Nanobody substitutions against Yersinia ruckeri acyl carrier protein

The target was the acyl carrier protein of Yersinia ruckeri: MGTLTNNTVGDGIVVESSFDWFQRQLRLISISNPSEYRPESRLILDLHIDSLEMLELVIAVEKKTARPLADDIWLEWTTIKDVTDYLDLANAEPVR

The starting nanobody, numbered sequentially along its chain, was: QVQLVESGGGLVQAGGSLRLACIASGRTSSIFAVAWFRQAPGKEREFVAAILWNSGSTYYGESVKGRFTISRDNAKNTVYLQMNRLKPEDTAVYFCAALDRPIPGLRERELYGFWGQGTQVTVSS

Predicted starting complex, target first:
């Protein structure tokens, strides 16, 4: 079962899932646009993201979380799930 | 383009230490990261440790963290793997590999384009 695209809060505000948000970034940034993205899709080996595209994605994630994204974190990513797990964790933690 | 030569392997008793060296030559300015992988008989290559060529940031596999240290000597284009408190399960052929692109997936052997021929480490019980 895939991740649902929208989360609705009680006053009608729609909250976009980390997966849907990141999928939008992939479609905006990557020349390679596969018909289907999955959490297990590998950024380099399956999606063929190059180094310039990866830096643009890192910048997009930094803007989304309003936090610096350390090289030690993103260099270990392999899949979409790794990115969305980071996004989910960052959104749950207050910015100091 | 990049050539890698490993050395320092051998036979050692459990609890002992070895230091492996990986000497890089050729277009070493293109190197982004150097990693060690190992392959025990009948198993797939597994990530051991990596170091970023310029910054010196280090990454370790869980089975070696705290026992192994990766380092780089900038003057010699050499990456070292100091292996302490060796166990029989550390027995493997150790390979040095280089990544020439600033991309994620430092633990993924398929992304490394340049490989040494390997050096045998045997830890006797």
């Amino acid at each position: 079962m895939g991740t649902l695209t929208n989360n609705t809060v009680g006053d009608g505000i729609v909250v976009e899932s980390s997966f849907d948000w990141f999928q939008r970034q992939l479609r905006l940034i990557s020349i390679s646009n596969p018909s289907e993205y999955r959490p297990e899709s590998r950024l380099i080996l399956d999606l063929h993201i190059d180094s310039l595209e990866m830096l643009e994605l890192v910048i997009a994630v930094e803007k989304k979380t309003a936090r610096p994204l350390a090289d030690d974190i993103w260099l270990e990513w392999t899949t979409i799930k790794d990115v969305t797990d980071y996004l989910d964790l960052a959104n749950a933690e207050p910015v100091r | 383009q990049v050539q890698l030569v490993e050395s320092g392997g051998g036979l050692v008793q459990a609890g002992g230490s070895l230091r492996l060296a990986c000497i890089a030559s050729g277009r070493t300015s293109s190197i982004f990261a150097v990693a060690w992988f190992r392959q025990a008989p009948g198993k797939e290559r597994e990530f051991v440790a990596a170091i970023l060529w310029n910054s010196g940031s280090t990454y370790y596999g869980e089975s070696v963290k705290g026992r192994f240290t990766i380092s780089r000597d900038n003057a010699k284009n050499t990456v070292y793997l100091q292996m302490n408190r060796l166990k029989p399960e550390d027995t493997a052929v150790y390979f040095c590999a280089a990544l020439d692109r600033p991309i994620p997936g430092l633990r993924e052997r398929e992304l490394y384009g340049f490989w040494g021929q390997g050096t045998q480490v045997t830890v006797s019980s």

Every structure and binding outcome here was computed, and none was measured.

1. With L106S, the predicted interface was far worse than that of the start, our first working design. In the binder's CDR3, L106 had rested against target L75 and shared a backbone hydrogen bond with it. The serine variant could not be placed reliably, suggesting that this backbone pairing needed hydrophobic support.

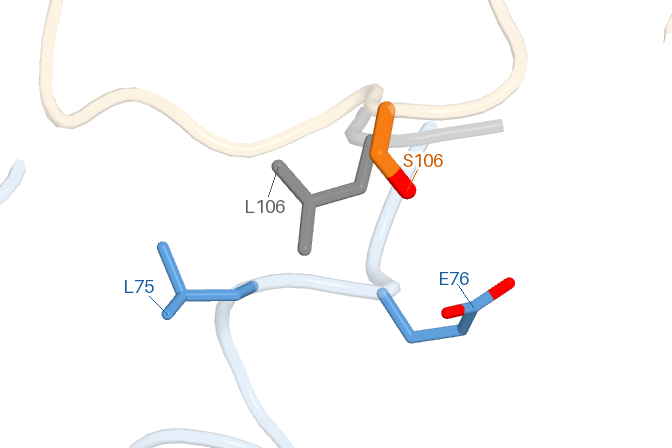
L106S beside target L75 and E76, with the old side chain gray, the new one orange and target residues blue. Throughout, dashed lines are the polar contacts of just the one model drawn; the discussion ignores those that don't recur across predictions.

2. P104Q made a much weaker predicted binder than the working design. This CDR3 proline had nestled among target I44, M54, W74, L75 and W77. With glutamine, no convincing complex emerged, perhaps because a flexible, polar side chain suited that hydrophobic cluster poorly.

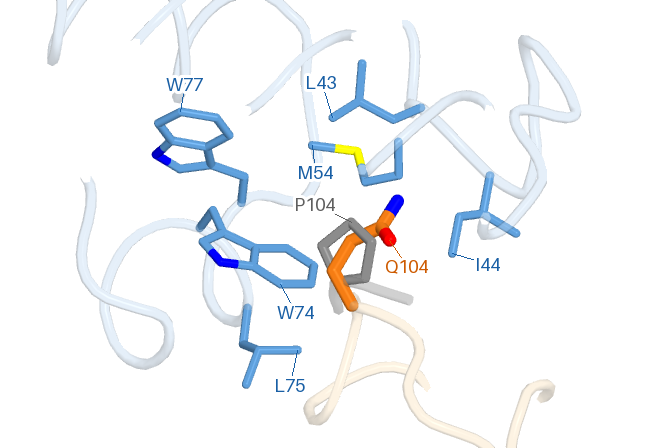
P104Q among target L43, I44, M54, W74, L75 and W77.

3. For L52V/P102E/L106W/R107K, predicted affinity was greatly diminished. Binder L52 and L106 had touched target L75, while binder P102 met target S51 and binder R107 formed a salt bridge with target E76. The model found no dependable arrangement, and no single substitution could be blamed.

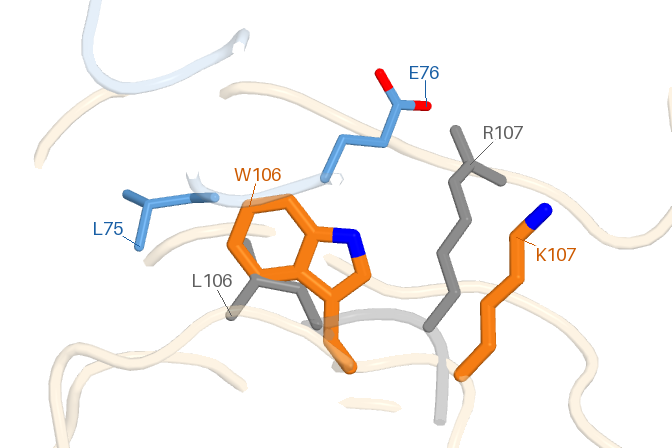
L106W and R107K beside target L75 and E76.

4. P102L came out as affinity-neutral in the prediction. Leucine traded proline's packing against target S51 for a backbone hydrogen bond to it, and reached target L55 and W74. This CDR3 position evidently had room for more bulk, but the new contacts brought no clear gain, and proline stayed.

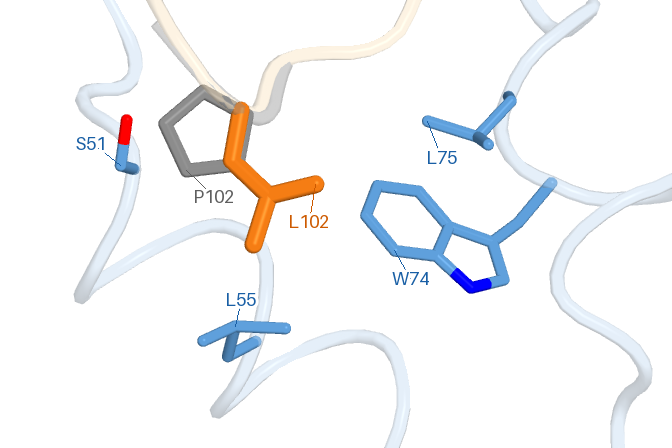
P102L with target S51, L55, W74 and L75.

5. The I103Q/P104N/R107H/E108H variant's computed affinity decreased sharply. It replaced two hydrophobic residues lying against target I44, along with the partners of target E76 and T78, and had no well-defined binding mode. Losing nonpolar packing and a salt bridge together was plausibly too much.

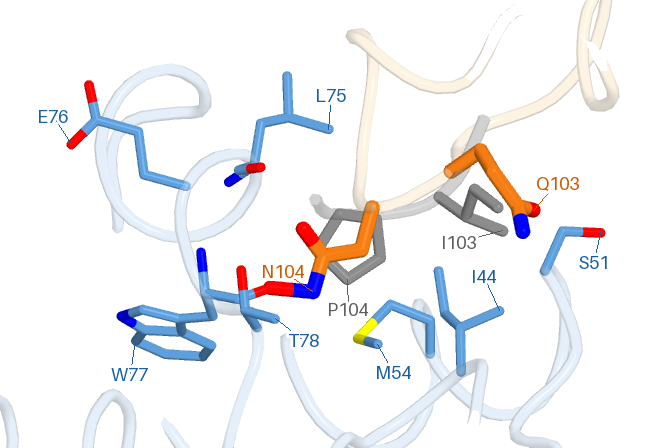
P104N and I103Q with target residues including I44, S51, M54 and L75.

6. The prediction for F32L/S57G/Y59W/L111R was greatly weakened binding. Binder F32 had contacted target L75, and binder L111 had covered target I44 and L45. In CDR2, S57 had grazed target D72, while Y59 hydrogen-bonded to it. Without a trustworthy complex, the cause remained open, though arginine seemed ill suited to two hydrophobic neighbours.

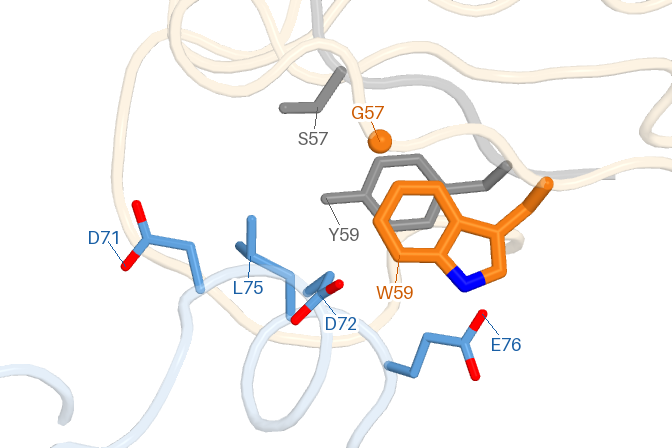
Y59W and S57G near target D71, D72, L75 and E76.

7. With P104S, the modelled interface was worse than the working design's. Serine still touched target M54, W74, L75 and W77, and added a hydrogen bond to the W77 backbone, but lost target I44. The polar bond apparently did not repay the loss of proline's ring.

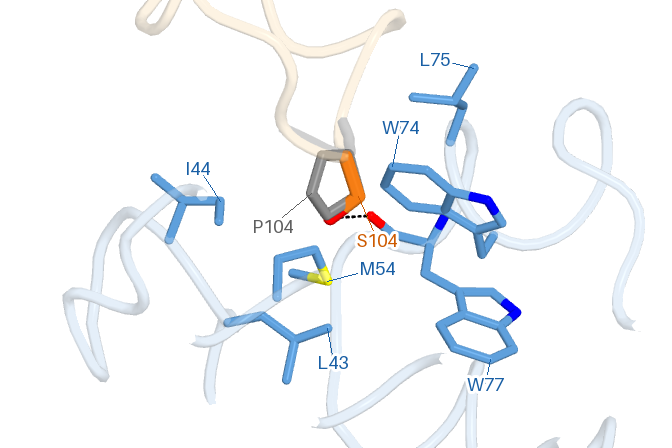
P104S among target L43, I44, M54, W74, L75 and W77.

8. A33L/N54S/P102W/L106I was the stronger predicted binder and became the working design. Binder W102 made a backbone hydrogen bond to target S51 and spread across target M54, L55 and W74. Binder I106 preserved leucine's contacts with target L75, while binder positions 33 and 54 still made no lasting contact. Tryptophan's broad hydrophobic face offered a plausible explanation, but the four substitutions were not separated.

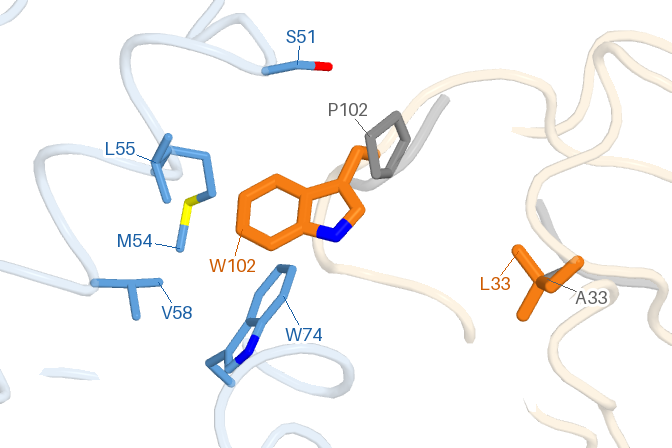
P102W and A33L with target S51, M54, L55, V58 and W74.

9. For G105R, predicted affinity fell far below the working design's. The backbone of this CDR3 glycine had hydrogen-bonded to the backbones of target L75 and W77. Arginine gave no reliable docking, probably because such a close approach left little room for a side chain.

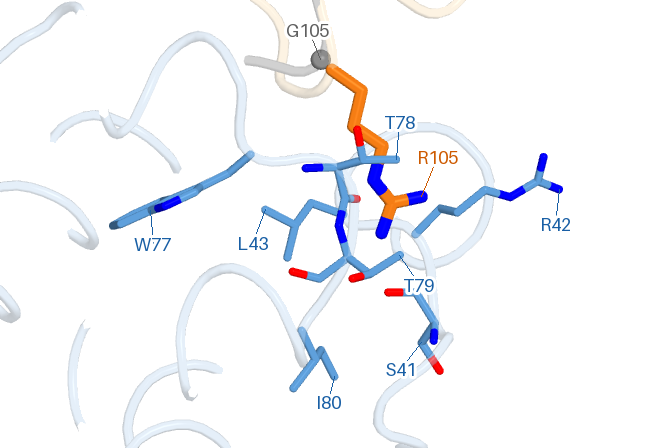
G105R, laid onto the earlier design's pose, with target residues including R42, L43, W77 and T78.

10. L52I/W102M/I106L/G113A was classed as affinity-neutral by the prediction and was not kept. Binder M102 retained only target W74, and binder I52 merely brushed target L75. Meanwhile, binder L106 and Y59 picked up target E76, and binder I103 regained target S51, possibly offsetting those losses. Binder position 113 made no steady contact either way.

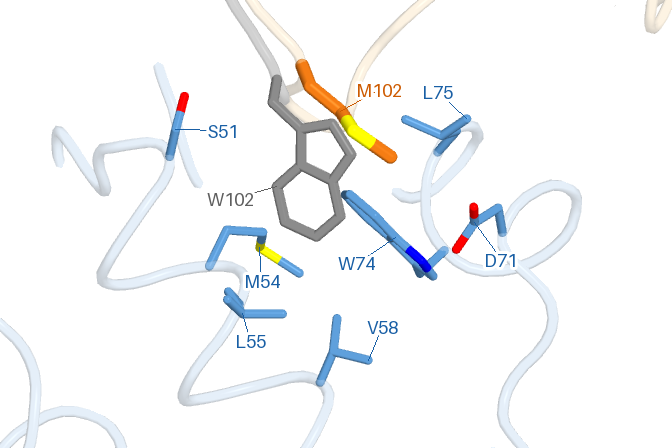
W102M with target residues including S51, M54, L55 and W74.

11. The I106V variant's computed affinity decreased. Valine kept the backbone bond and packing with target L75 and also touched target E76. However, binder W102 lost target M54, and binder R107 lost its packing against target E76. Removing one carbon may have shifted how the whole loop sat.

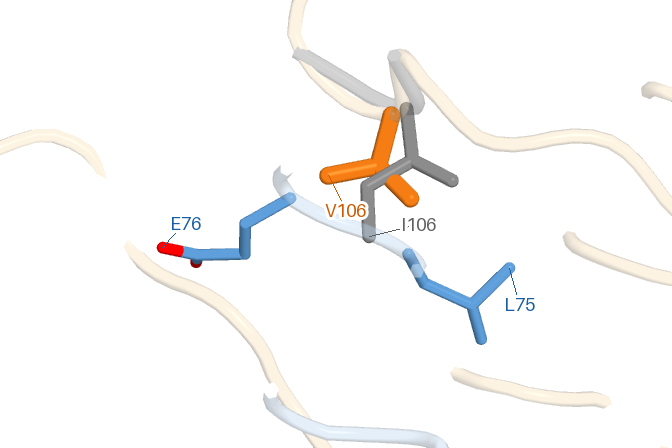
I106V beside target L75 and E76.

12. P104L was expected to weaken binding. Leucine reached target L43 but gave up target W77, and binder W102 slipped off target M54. Taken with serine and glutamine, this suggested that the site favored proline's compact shape and constrained backbone, beyond hydrophobicity alone.

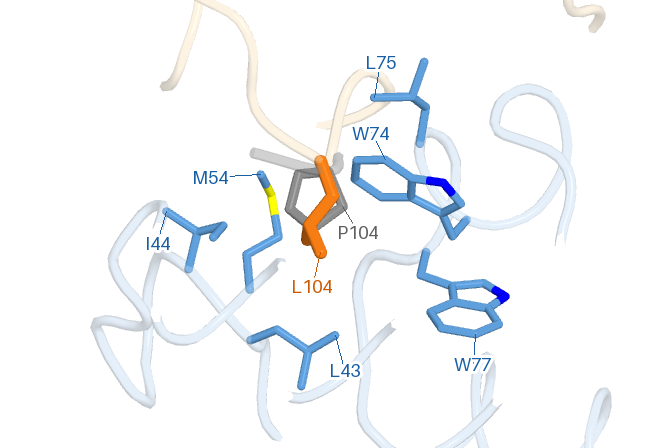
P104L among target L43, I44, M54, W74, L75 and W77.

13. With L52Y/R101S/P104G/E108Y, the predicted interface was far worse, and its geometry was uncertain. Binder L52 and E108 had met target L75 and T78 respectively, while binder R101 only skimmed the surface. Glycine at binder position 104 presumably left the hydrophobic cluster unfilled and loosened the loop, though the other substitutions could have contributed.

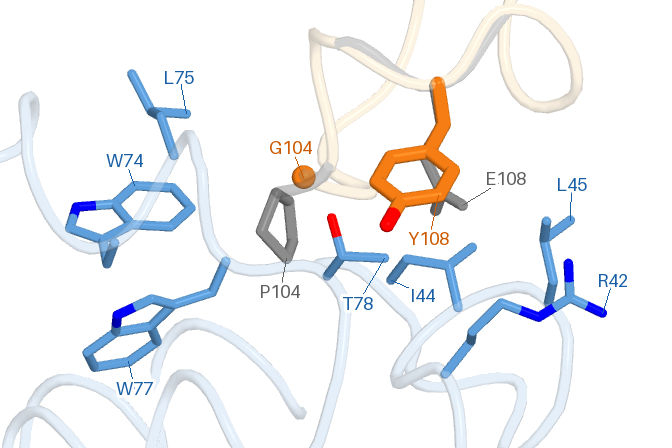
P104G and E108Y, laid onto the earlier design's pose, with target residues including I44, W74, W77 and T78.

14. Y59M yielded a stronger predicted binder and became the working design. In CDR2, tyrosine had lain against target D72 and L75. Methionine kept both and added target E76, while binder L52 gained target D71. This gain belonged to one substitution, perhaps because a flexible side chain followed the helix surface better than a rigid ring.

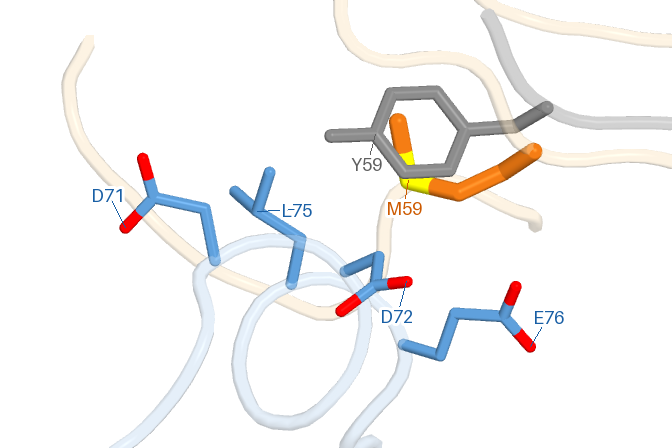
Y59M beside target D71, D72, L75 and E76.

15. For M59Y/W102F/I106L/L111Y, modelled affinity was greatly diminished. Binder positions 59 and 106 both lost target E76, and binder F102 fell short of target V58, which tryptophan reached in the working design. Binder Y111 still covered target I44 and L45. These modest contact changes did not explain so large a drop.

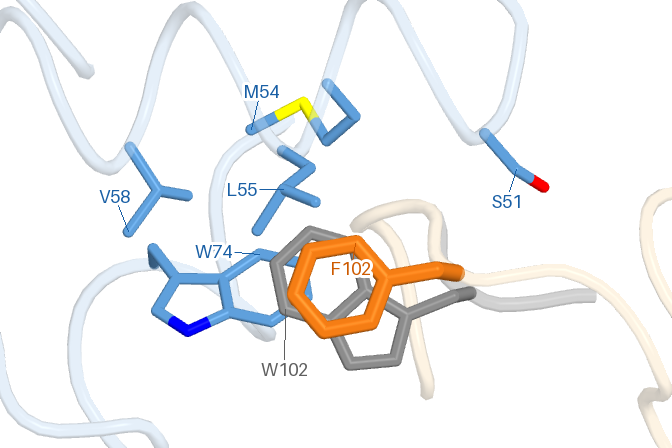
W102F with target S51, M54, L55, V58 and W74.

16. T58V/R101L/I106L/L111I came out as strongly affinity-reducing in the prediction, with no credible placement on the target. Binder T58 and R101 had made only glancing contacts. Binder I106 had leaned on target L75 and E76, and binder L111 on target I44 and L45. Both of those positions stayed hydrophobic, so the contacts offered no clear cause.

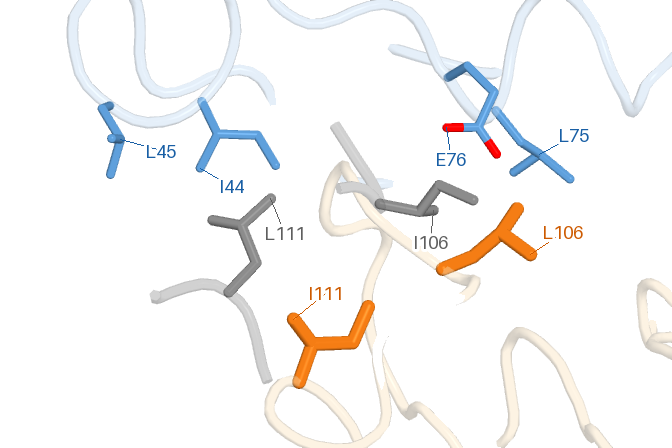
I106L and L111I with target I44, L45, L75 and E76.

17. The M59Y/W102F/I103G/I106L variant's computed affinity decreased. Binder F102 lacked tryptophan's contacts with target M54 and V58, binder G103 gave up target I44, and binder L52 lost target D71. Thinner hydrophobic coverage was a reasonable explanation, although the return to tyrosine at binder position 59 may also have cost something.

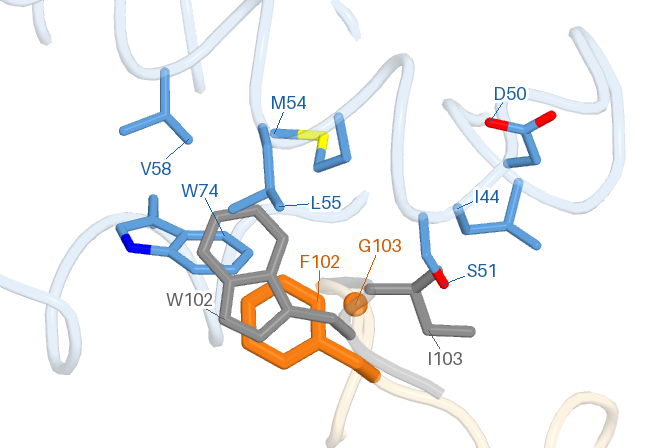
W102F and I103G with target residues including I44, M54, L55, V58 and W74.

18. W102E/I103L/G105S/L111I was predicted to weaken binding severely, and no settled complex emerged. Binder positions 103 and 111, both partners of target I44, changed conservatively. Likelier culprits, neither tested alone, were the charge replacing tryptophan's hydrophobic face and the side chain added where glycine had approached the target backbone.

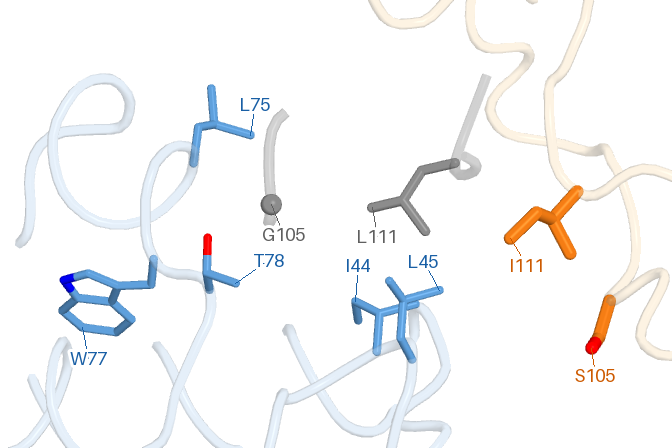
L111I and G105S, laid onto the earlier design's pose, with target I44, L45, L75, W77 and T78.

The best design overall was variant 14, carrying A33L/N54S/Y59M/P102W/L106I. It was predicted to bind far better than the start, with moderate confidence in its interface.

Its sequence was: QVQLVESGGGLVQAGGSLRLACIASGRTSSIFLVAWFRQAPGKEREFVAAILWSSGSTMYGESVKGRFTISRDNAKNTVYLQMNRLKPEDTAVYFCAALDRWIPGIRERELYGFWGQGTQVTVSS

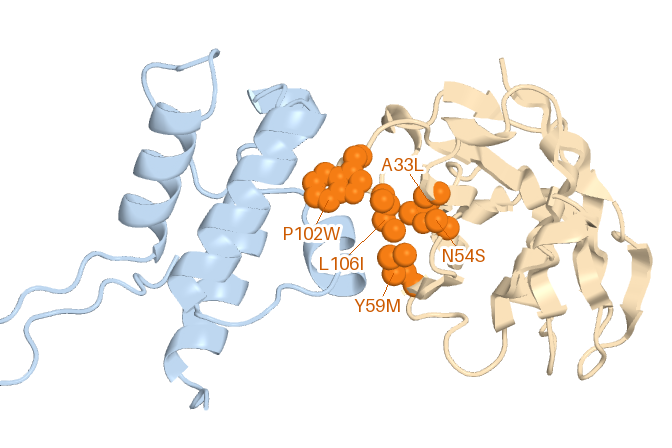
The whole final complex, with the target pale blue, the binder pale orange and side chains that differ from the start as orange spheres.

So what did this target want from a binder? The predictions favored a CDR3 that covered the hydrophobic surface around target I44, M54, W74 and L75 while pairing with the target backbone. On the binder, that meant proline at 104, glycine at 105, and isoleucine or leucine at 106. The best design had a broad tryptophan at 102, although other nonpolar residues were tolerated there in some settings. In CDR2, flexible methionine was favored over tyrosine at 59.

Around that core, binder F32 and L52 met target L75, binder I103 and L111 covered target I44, and binder R107 paired with target E76. None of these was changed alone, so their preferences remained less certain.

The predictions argued against replacing binder P104, putting a bulky side chain at 105, or shrinking 106 to valine or serine. More tentatively, they disfavored charges at binder positions 102 and 111, which faced hydrophobic target residues. An added hydrogen bond or contact was no guarantee of improvement when the existing fit was disturbed.